Student: The target is a response regulator receiver domain-containing protein from Pelagibacterium luteolum: MIRVLYVEDESLLAISVEEVMESEGYRVQLAHDGDEGLELASSFNPQIIVTDYMMPRLDGLSMVRKLREAGVTVPVIVTTAVPEESLSPELQEQYDIYLGKPFTDAEIIDALRRFNVTV

The starting nanobody, numbered sequentially along its chain, is: QVQLQESGGGLVQAGGSLRLSCAASRSLSIFIVDNWYRQPPGMQRELVATIVVDGKTEYADSVKGRFTISRDRARNTVYLQMNSLKPEDTGVYYCNALLWSRSLGDFEQYWGQGTQVTVSS

A model of the two together, with the target as the first chain:
């Protein structure tokens, strides 16, 4: 099973989207903030990261930058209501796929399937 | 309280092999990155090999094809297999590991005490 780390501080959304991904055969680990995401990046060893951008203290793209600085190259889907054209070039370097909120079940699954991840 | 302990160093003839081990004590921590460094006599410490949590490895040019870094997650141990050793590989070898520290807001580095490797001609 492909391991997905899903970083989302809104609990009901996180559980709903986790269930969708699990129903499609992904193994999902939730993290509820960027610090938890960084802790779980080592213990869960995700093959894909799906992260919200706007979170308190450590936002999702700053979380990804910390991982990149450590040498982690795991593919990243950013989910956010912030329009992509509003993100600086430096922020756009941190993710591989942009997924605007609100998104459908099909859209998140289609985004995940774009990665050619081998187990 | 994470502590790293190297073992497996010693005296070996040129062309020989050694395997270094780095064990984490009193911790079940899984590090985001594990490294081996070496410090040749009278020189600065230099990076030798890296293994990232996803299994990706990198090596210093001087050791490529001769050294292999690996990890045994069950034993929480990182290894450095050193083949075709040369006198210039002589030095103190240190393991180093990175783990996220919420309180620091950054990756914390852990270092072992070092193990001596001496390669005689």
């Amino acid at each position: 099973m492909i391991r997905v780390l899903y970083v989302e501080d809104e609990s009901l959304l996180a559980i709903s989207v986790e269930e969708v991904m699990e129903s499609e055969g992904y193994r999902v680990q939730l993290a509820h903030d960027g610090d938890e995401g960084l802790e779980l990046a080592s213990s869960f060893n995700p093959q894909i990261i799906v992260t919200d951008y706007m979170m308190p203290r450590l936002d999702g793209l700053s979380m990804v930058r910390k991982l990149r600085e450590a040498g982690v190259t795991v593919p990243v889907i950013v989910t956010t209501a912030v329009p992509e054209e509003s993100l600086s070039p430096e922020l756009q370097e941190q993710y591989d796929i942009y997924l605007g909120k609100p998104f459908t079940d099909a859209e998140i699954i289609d985004a995940l399937r774009r990665f050619n991840v081998t187990v | 309280q994470v502590q790293l302990q190297e073992s497996g160093g010693g005296l070996v003839q040129a062309g020989g092999s050694l395997r270094l081990s780095c064990a984490a004590s009193r911790s079940l921590s899984i590090f985001i990155v594990d490294n081996w460094y070496r410090q040749p006599p009278g020189m600065q410490r230099e990076l030798v090999a890296t293994i990232v949590v996803d299994g990706k490895t990198e090596y210093a040019d001087s050791v490529k094809g001769r050294f292999t870094i690996s990890r045994d997650r069950a034993r929480n141990t990182v290894y450095l297999q050193m083949n075709s050793l040369k006198p210039e590989d002589t030095g103190v070898y240190y393991c180093n590991a990175l783990l996220w520290s919420r309180s620091l807001g950054d990756f914390e580095q852990y270092w072992g005490q070092g193990t001596q490797v001496t390669v005689s001609s």

Tutor: The structures and effects we discuss are computed by a prediction model, so real binding may differ.

Student: What happens when the binder gets I32S and D54S?

Tutor: That mutant is predicted to be very harmful. I32 in CDR1 rests against target A41, S42 and V72, while D54 in CDR2 only grazes target N45 and T73. With both serines, no reliable pose emerges. Losing the hydrophobic isoleucine is a plausible cause, but the mutations come together. We keep the start as our working design.

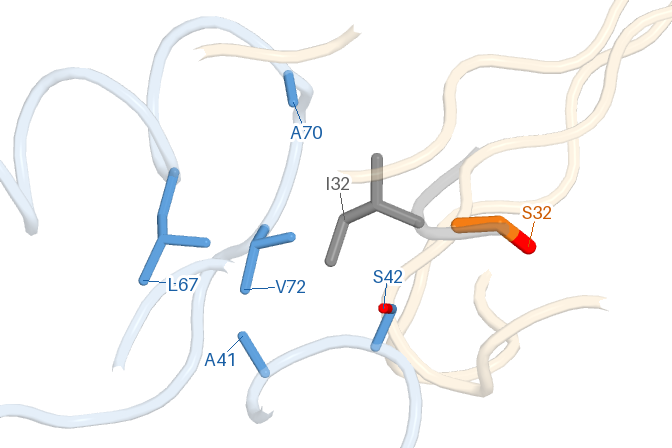
I32S laid onto the earlier pose near target A41, S42 and V72, with the old side chain gray, the new one orange and target residues blue. In every panel, a dashed line is a polar contact in that particular model; some don't hold up in repeat predictions, and the text doesn't count them.

Student: And I30D with V52Y?

Tutor: This pair is also predicted to be very harmful. I30 in CDR1 lies against target S42 and S43, and V52 in CDR2 against target G71 and V72. The mutant has no convincing placement. Aspartate may put a charge where it is unwelcome, or tyrosine may be too bulky.

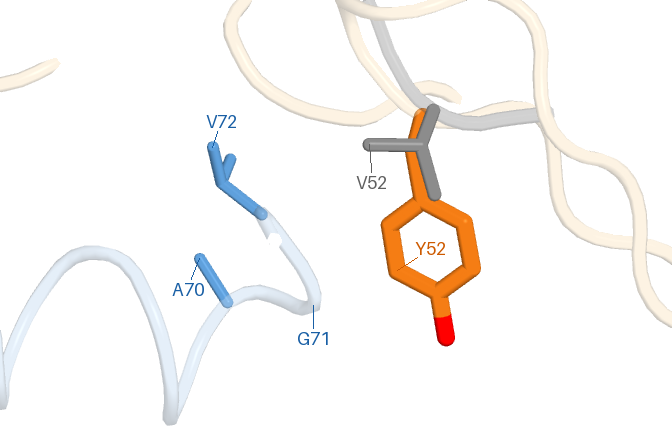
V52Y beside target A70, G71 and V72.

Student: What about K56N?

Tutor: It is predicted to be harmless, with no real gain. The CDR2 lysine skims target G71 and T73, whereas the shorter asparagine hydrogen-bonds to T73. Binder I32 also picks up target A70. These additions apparently aren't enough, so the working design stays.

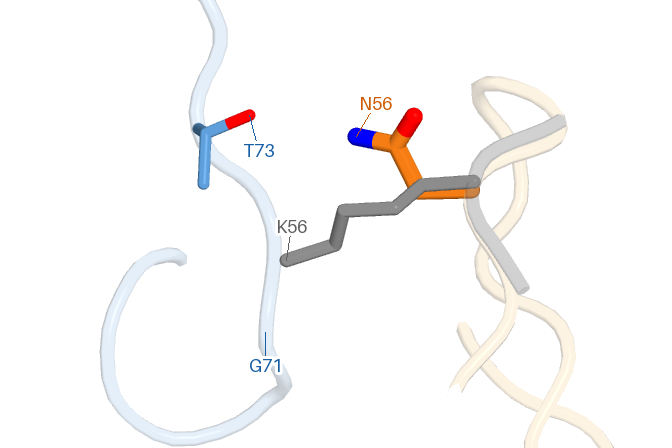
K56N beside target G71 and T73.

Student: How does V33A fare?

Tutor: The prediction is that it is helpful. This CDR1 residue loosens its contact with target A70, but neighboring I32 now reaches A70 and forms a backbone hydrogen bond to target S42. Perhaps the smaller side chain lets the loop settle closer, outweighing binder D106's new proximity to the like-charged target E69. V33A joins the working design.

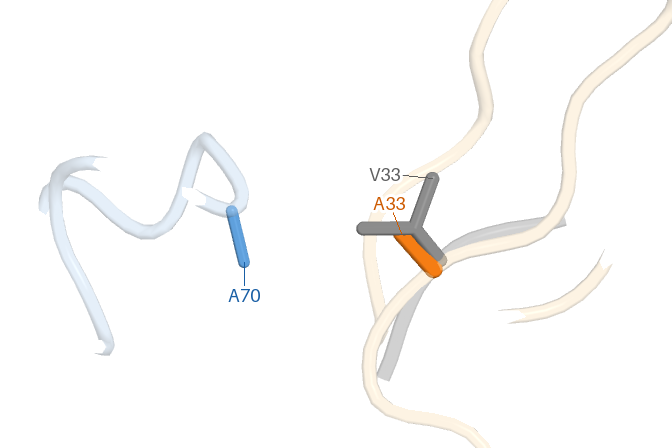
V33A next to target A70.

Student: Suppose we make F107I.

Tutor: That is predicted to be very harmful. The CDR3 phenylalanine covers target L38, K66 and A70, and with isoleucine the pose becomes uncertain. Both are hydrophobic, so shape probably matters: a flat ring can lie along a lysine's carbon chain in a way a branched side chain may not.

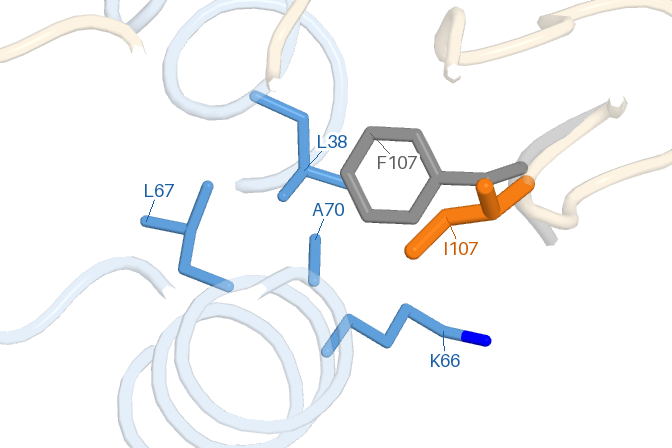
F107I among target L38, K66, L67 and A70.

Student: What does T57I do?

Tutor: It is predicted to be harmless but no improvement. Neither side chain at this CDR2 position keeps in contact with the target, which likely explains the indifference. We retain threonine.

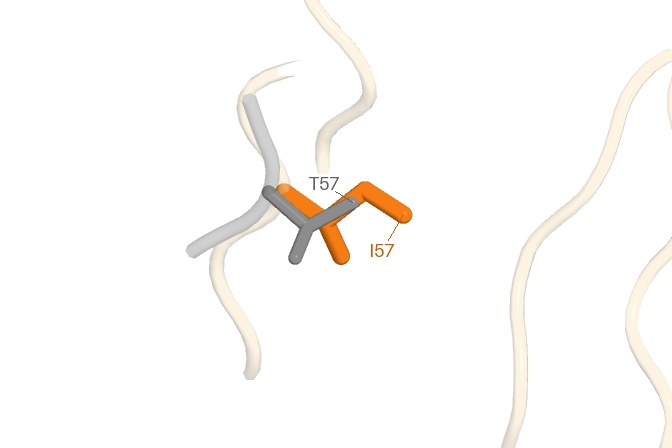
T57I, with no target residue close enough to draw.

Student: How about A33V with D54S?

Tutor: Together they are predicted to be harmful. Valine presses on target A70 again, while binder I32 loses A70 and binder F107 loses target L38. S54 also gives up aspartate's light touch on target T73. Undoing V33A could account for the setback, though serine may contribute.

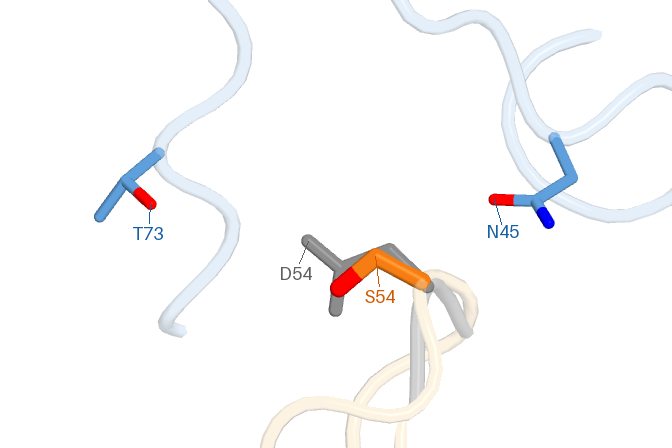
D54S near target N45 and T73.

Student: And V52A combined with K56N?

Tutor: This combination is predicted to be helpful. A52 still sits on target G71 and V72, and N56 hydrogen-bonds to the G71 backbone and leans on target T73. Binder D54 now engages target V72 and the T73 backbone, and binder A33 meets target A70, although binder I32 loses its hydrogen bond to target S42. A smaller residue at 52 may let CDR2 approach the target loop. K56N alone made no difference earlier, but V52A is untested alone, so they may cooperate. Both enter the working design.

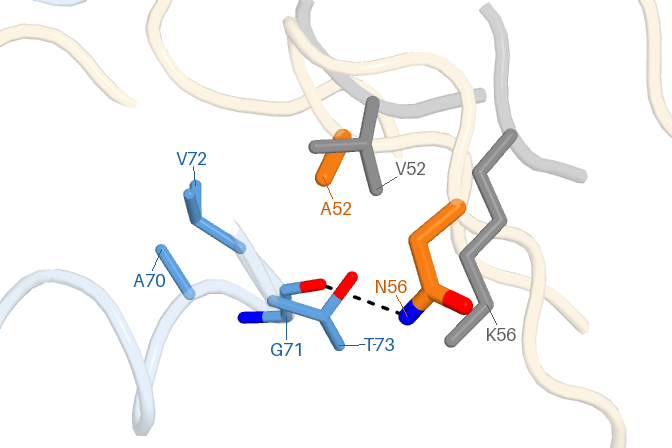
V52A and K56N along target A70, G71, V72 and T73.

Student: What comes of G105I?

Tutor: It is predicted to be very harmful. The CDR3 glycine just brushes target K66. Isoleucine also brushes target D35 and L58 without packing firmly, and binder L98 loses target A70. Glycine allows backbone angles that isoleucine resists, so the loop's shape may suffer.

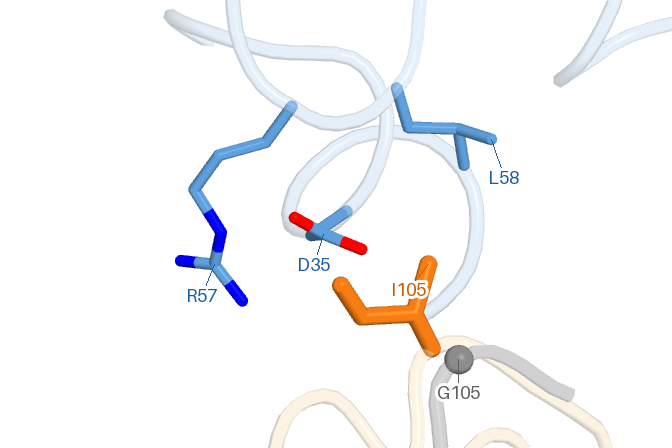
G105I near target D35, R57 and L58.

Student: What about I30L?

Tutor: The swap is predicted to be harmful. Either residue makes the same backbone hydrogen bond to target S42, so the contacts don't explain the loss.

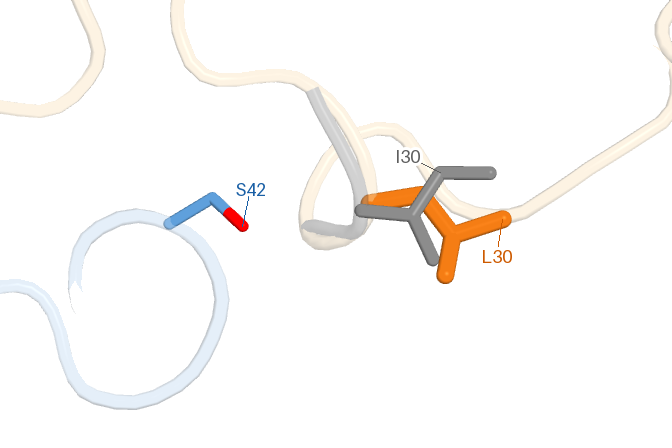
I30L beside target S42.

Student: How do E58N and S103R turn out?

Tutor: They are predicted to be harmless, leaving things about level. Binder position 58 in CDR2 grazes target G71 either way, and 103 in CDR3 finds no lasting partner. The charge changes probably fall too far out to matter, and neither is kept.

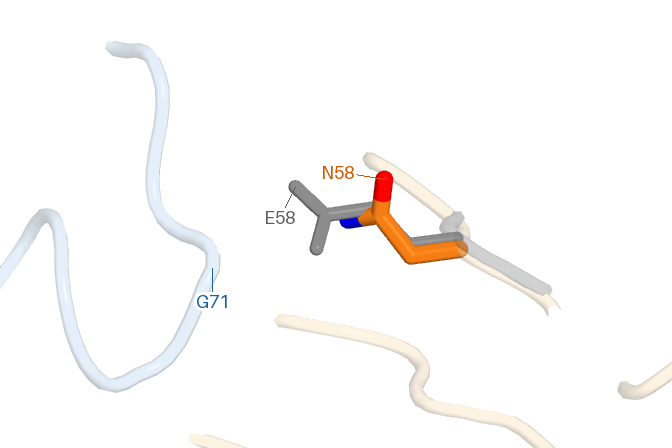
E58N near target G71.

Student: And V53T?

Tutor: This one is predicted to be very harmful. V53 in CDR2 nestles against target S42 and N45, and with threonine no dependable pose is found. Threonine keeps the branched shape but trades a methyl for a hydroxyl, which may fit poorly in that particular orientation. Without a pose, that remains a guess.

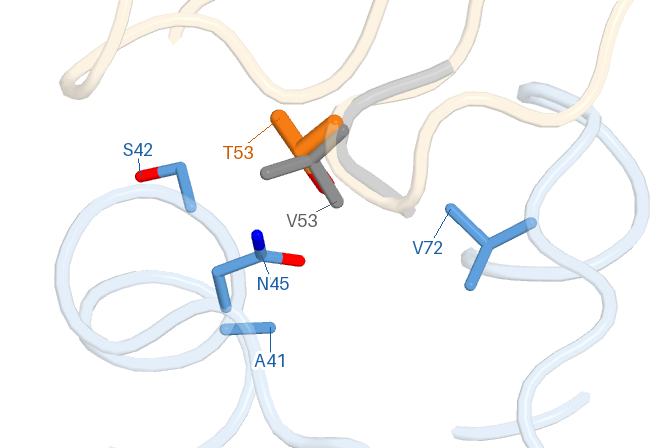
V53T laid onto the earlier pose near target A41, S42, N45 and V72.

Student: What if V53A comes with F107L?

Tutor: The pair is predicted to be very harmful. It alters the contacts of both CDR2, with target S42 and N45, and CDR3, with target K66 and A70, and the binder can't be placed reliably. The earlier F107I result makes the missing ring a suspect, but alanine may share the blame.

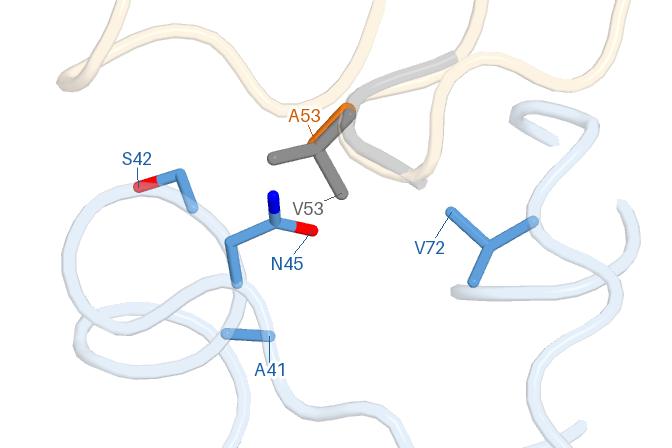
V53A laid onto the earlier pose near target A41, S42, N45 and V72.

Student: What about D34M with L99R?

Tutor: These are predicted to be helpful, and the working design takes both. Neither position, in CDR1 and CDR3 respectively, touches the target steadily before or after, and binder I30 even loses its hydrogen bond to target S42. The contacts don't account for the gain. An effect on the binder's own loops is possible, from either mutation.

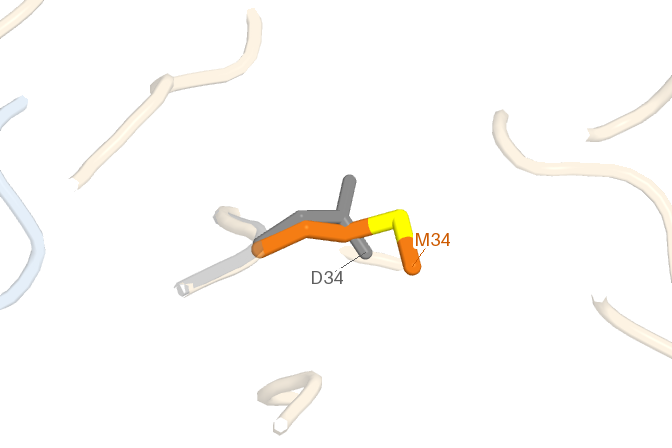
D34M, with no target residue near enough to show.

Student: How does D54V with F107Y do?

Tutor: That mutant is predicted to be very harmful, and its pose is unresolved. Binder D54 now hydrogen-bonds to target T73 and the backbone of T73 and V74, which a valine side chain cannot do. Tyrosine adds a hydroxyl to the ring lying on target K66 and A70. Either could be responsible.

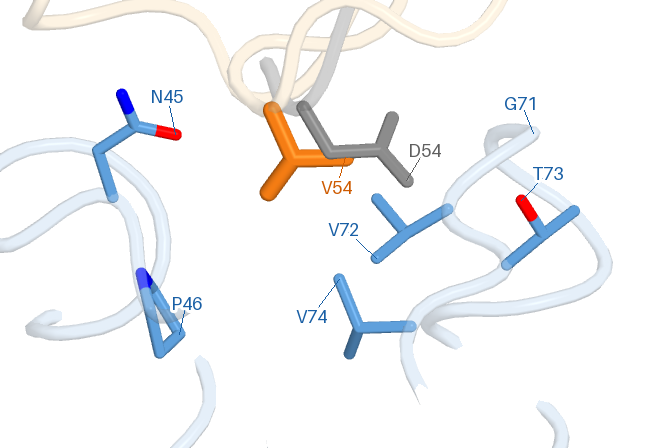
D54V beside target N45, V72, T73 and V74.

Student: And L98F with R102S?

Tutor: In combination they are predicted to be harmful. Both weaken CDR3 contacts. L98 sits against target A70, which phenylalanine hardly reaches. R102 lies on target D35 and E39, with a salt bridge to E39, while serine only skims them. A long, positive side chain seems suited to this acidic patch, though the two effects can't be separated.

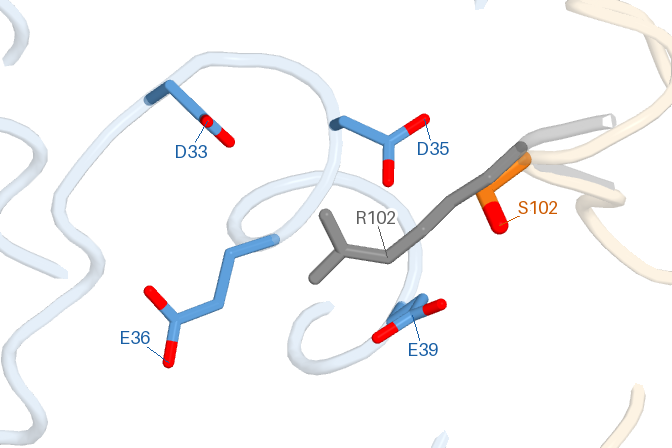
R102S facing target D33, D35, E36 and E39.

Student: What happens with I32H and D106E?

Tutor: The result is predicted to be very harmful, with no trustworthy pose. I32 fills a largely hydrophobic site formed by target A41, S42, L67, A70 and V72, where a polar ring may fit badly. D106 forms a salt bridge with target K66, and glutamate keeps the charge but could shift the geometry.

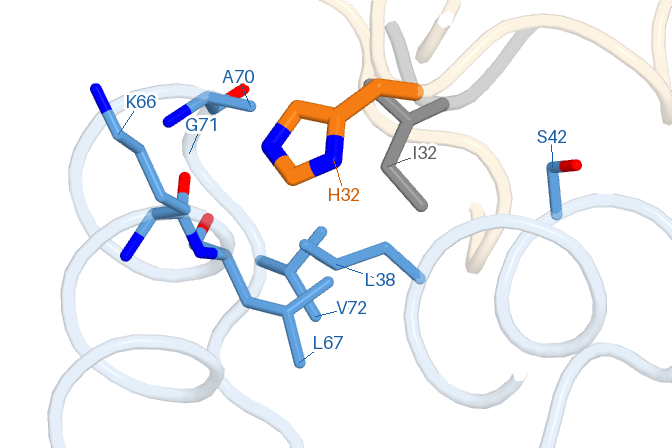
I32H laid onto the earlier pose among target S42, L67, A70 and V72.

Student: How about I32L with V53S?

Tutor: This pair is predicted to be harmless, without an advantage, so it isn't kept. L32 holds target A41, S42 and L67 but lets go of A70 and V72. S53 keeps target S42 and loses N45. Binder R102 gains a salt bridge to target D35, while nearing the like-charged target R57. Leucine probably preserves enough hydrophobic contact. Since serine is tolerated here, polarity alone can't explain the V53T result.

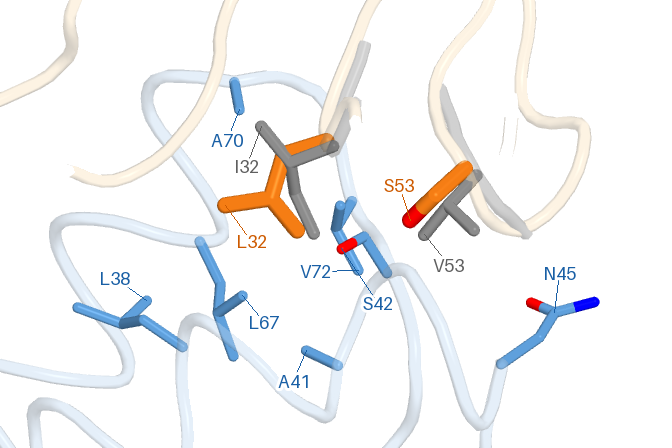
I32L and V53S among target A41, S42, N45, L67, A70 and V72.

Student: Which design comes out best overall?

Tutor: The one carrying V33A, D34M, V52A, K56N and L99R. It has a confident modelled interface and is predicted to be far better than the start: QVQLQESGGGLVQAGGSLRLSCAASRSLSIFIAMNWYRQPPGMQRELVATIAVDGNTEYADSVKGRFTISRDRARNTVYLQMNSLKPEDTGVYYCNALRWSRSLGDFEQYWGQGTQVTVSS

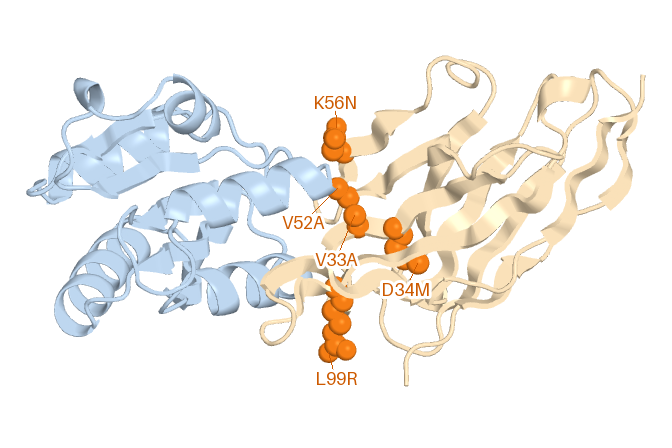
The final complex, with the target pale blue, the binder pale orange and side chains that differ from the start as orange spheres.

Student: So what does this target want from a binder?

Tutor: The predictions favor an aliphatic side chain at binder 32, filling the site around target A41, L67 and V72. They favor small residues at binder 33 and 52, against target A70 and G71, and hydrogen-bonding D54 and N56 along the target's G71 to V74 loop.

In CDR3, they favor phenylalanine at 107 over target K66 and A70, leucine at 98 and glycine at 105. Binder R102 and D106 supply opposite charges for target E39 and K66. W100, never varied, hydrogen-bonds to target D35 and packs against target L38, L58 and K66. Binder M34 and R99 are favored as a pair, for reasons the contacts leave open.

The changes to avoid, on these predictions, are replacing F107 or G105, leucine at 30 and threonine at 53. Polar residues at 32, bulk at 52 and loss of D54 or R102 also look risky, though that evidence comes only from paired mutations.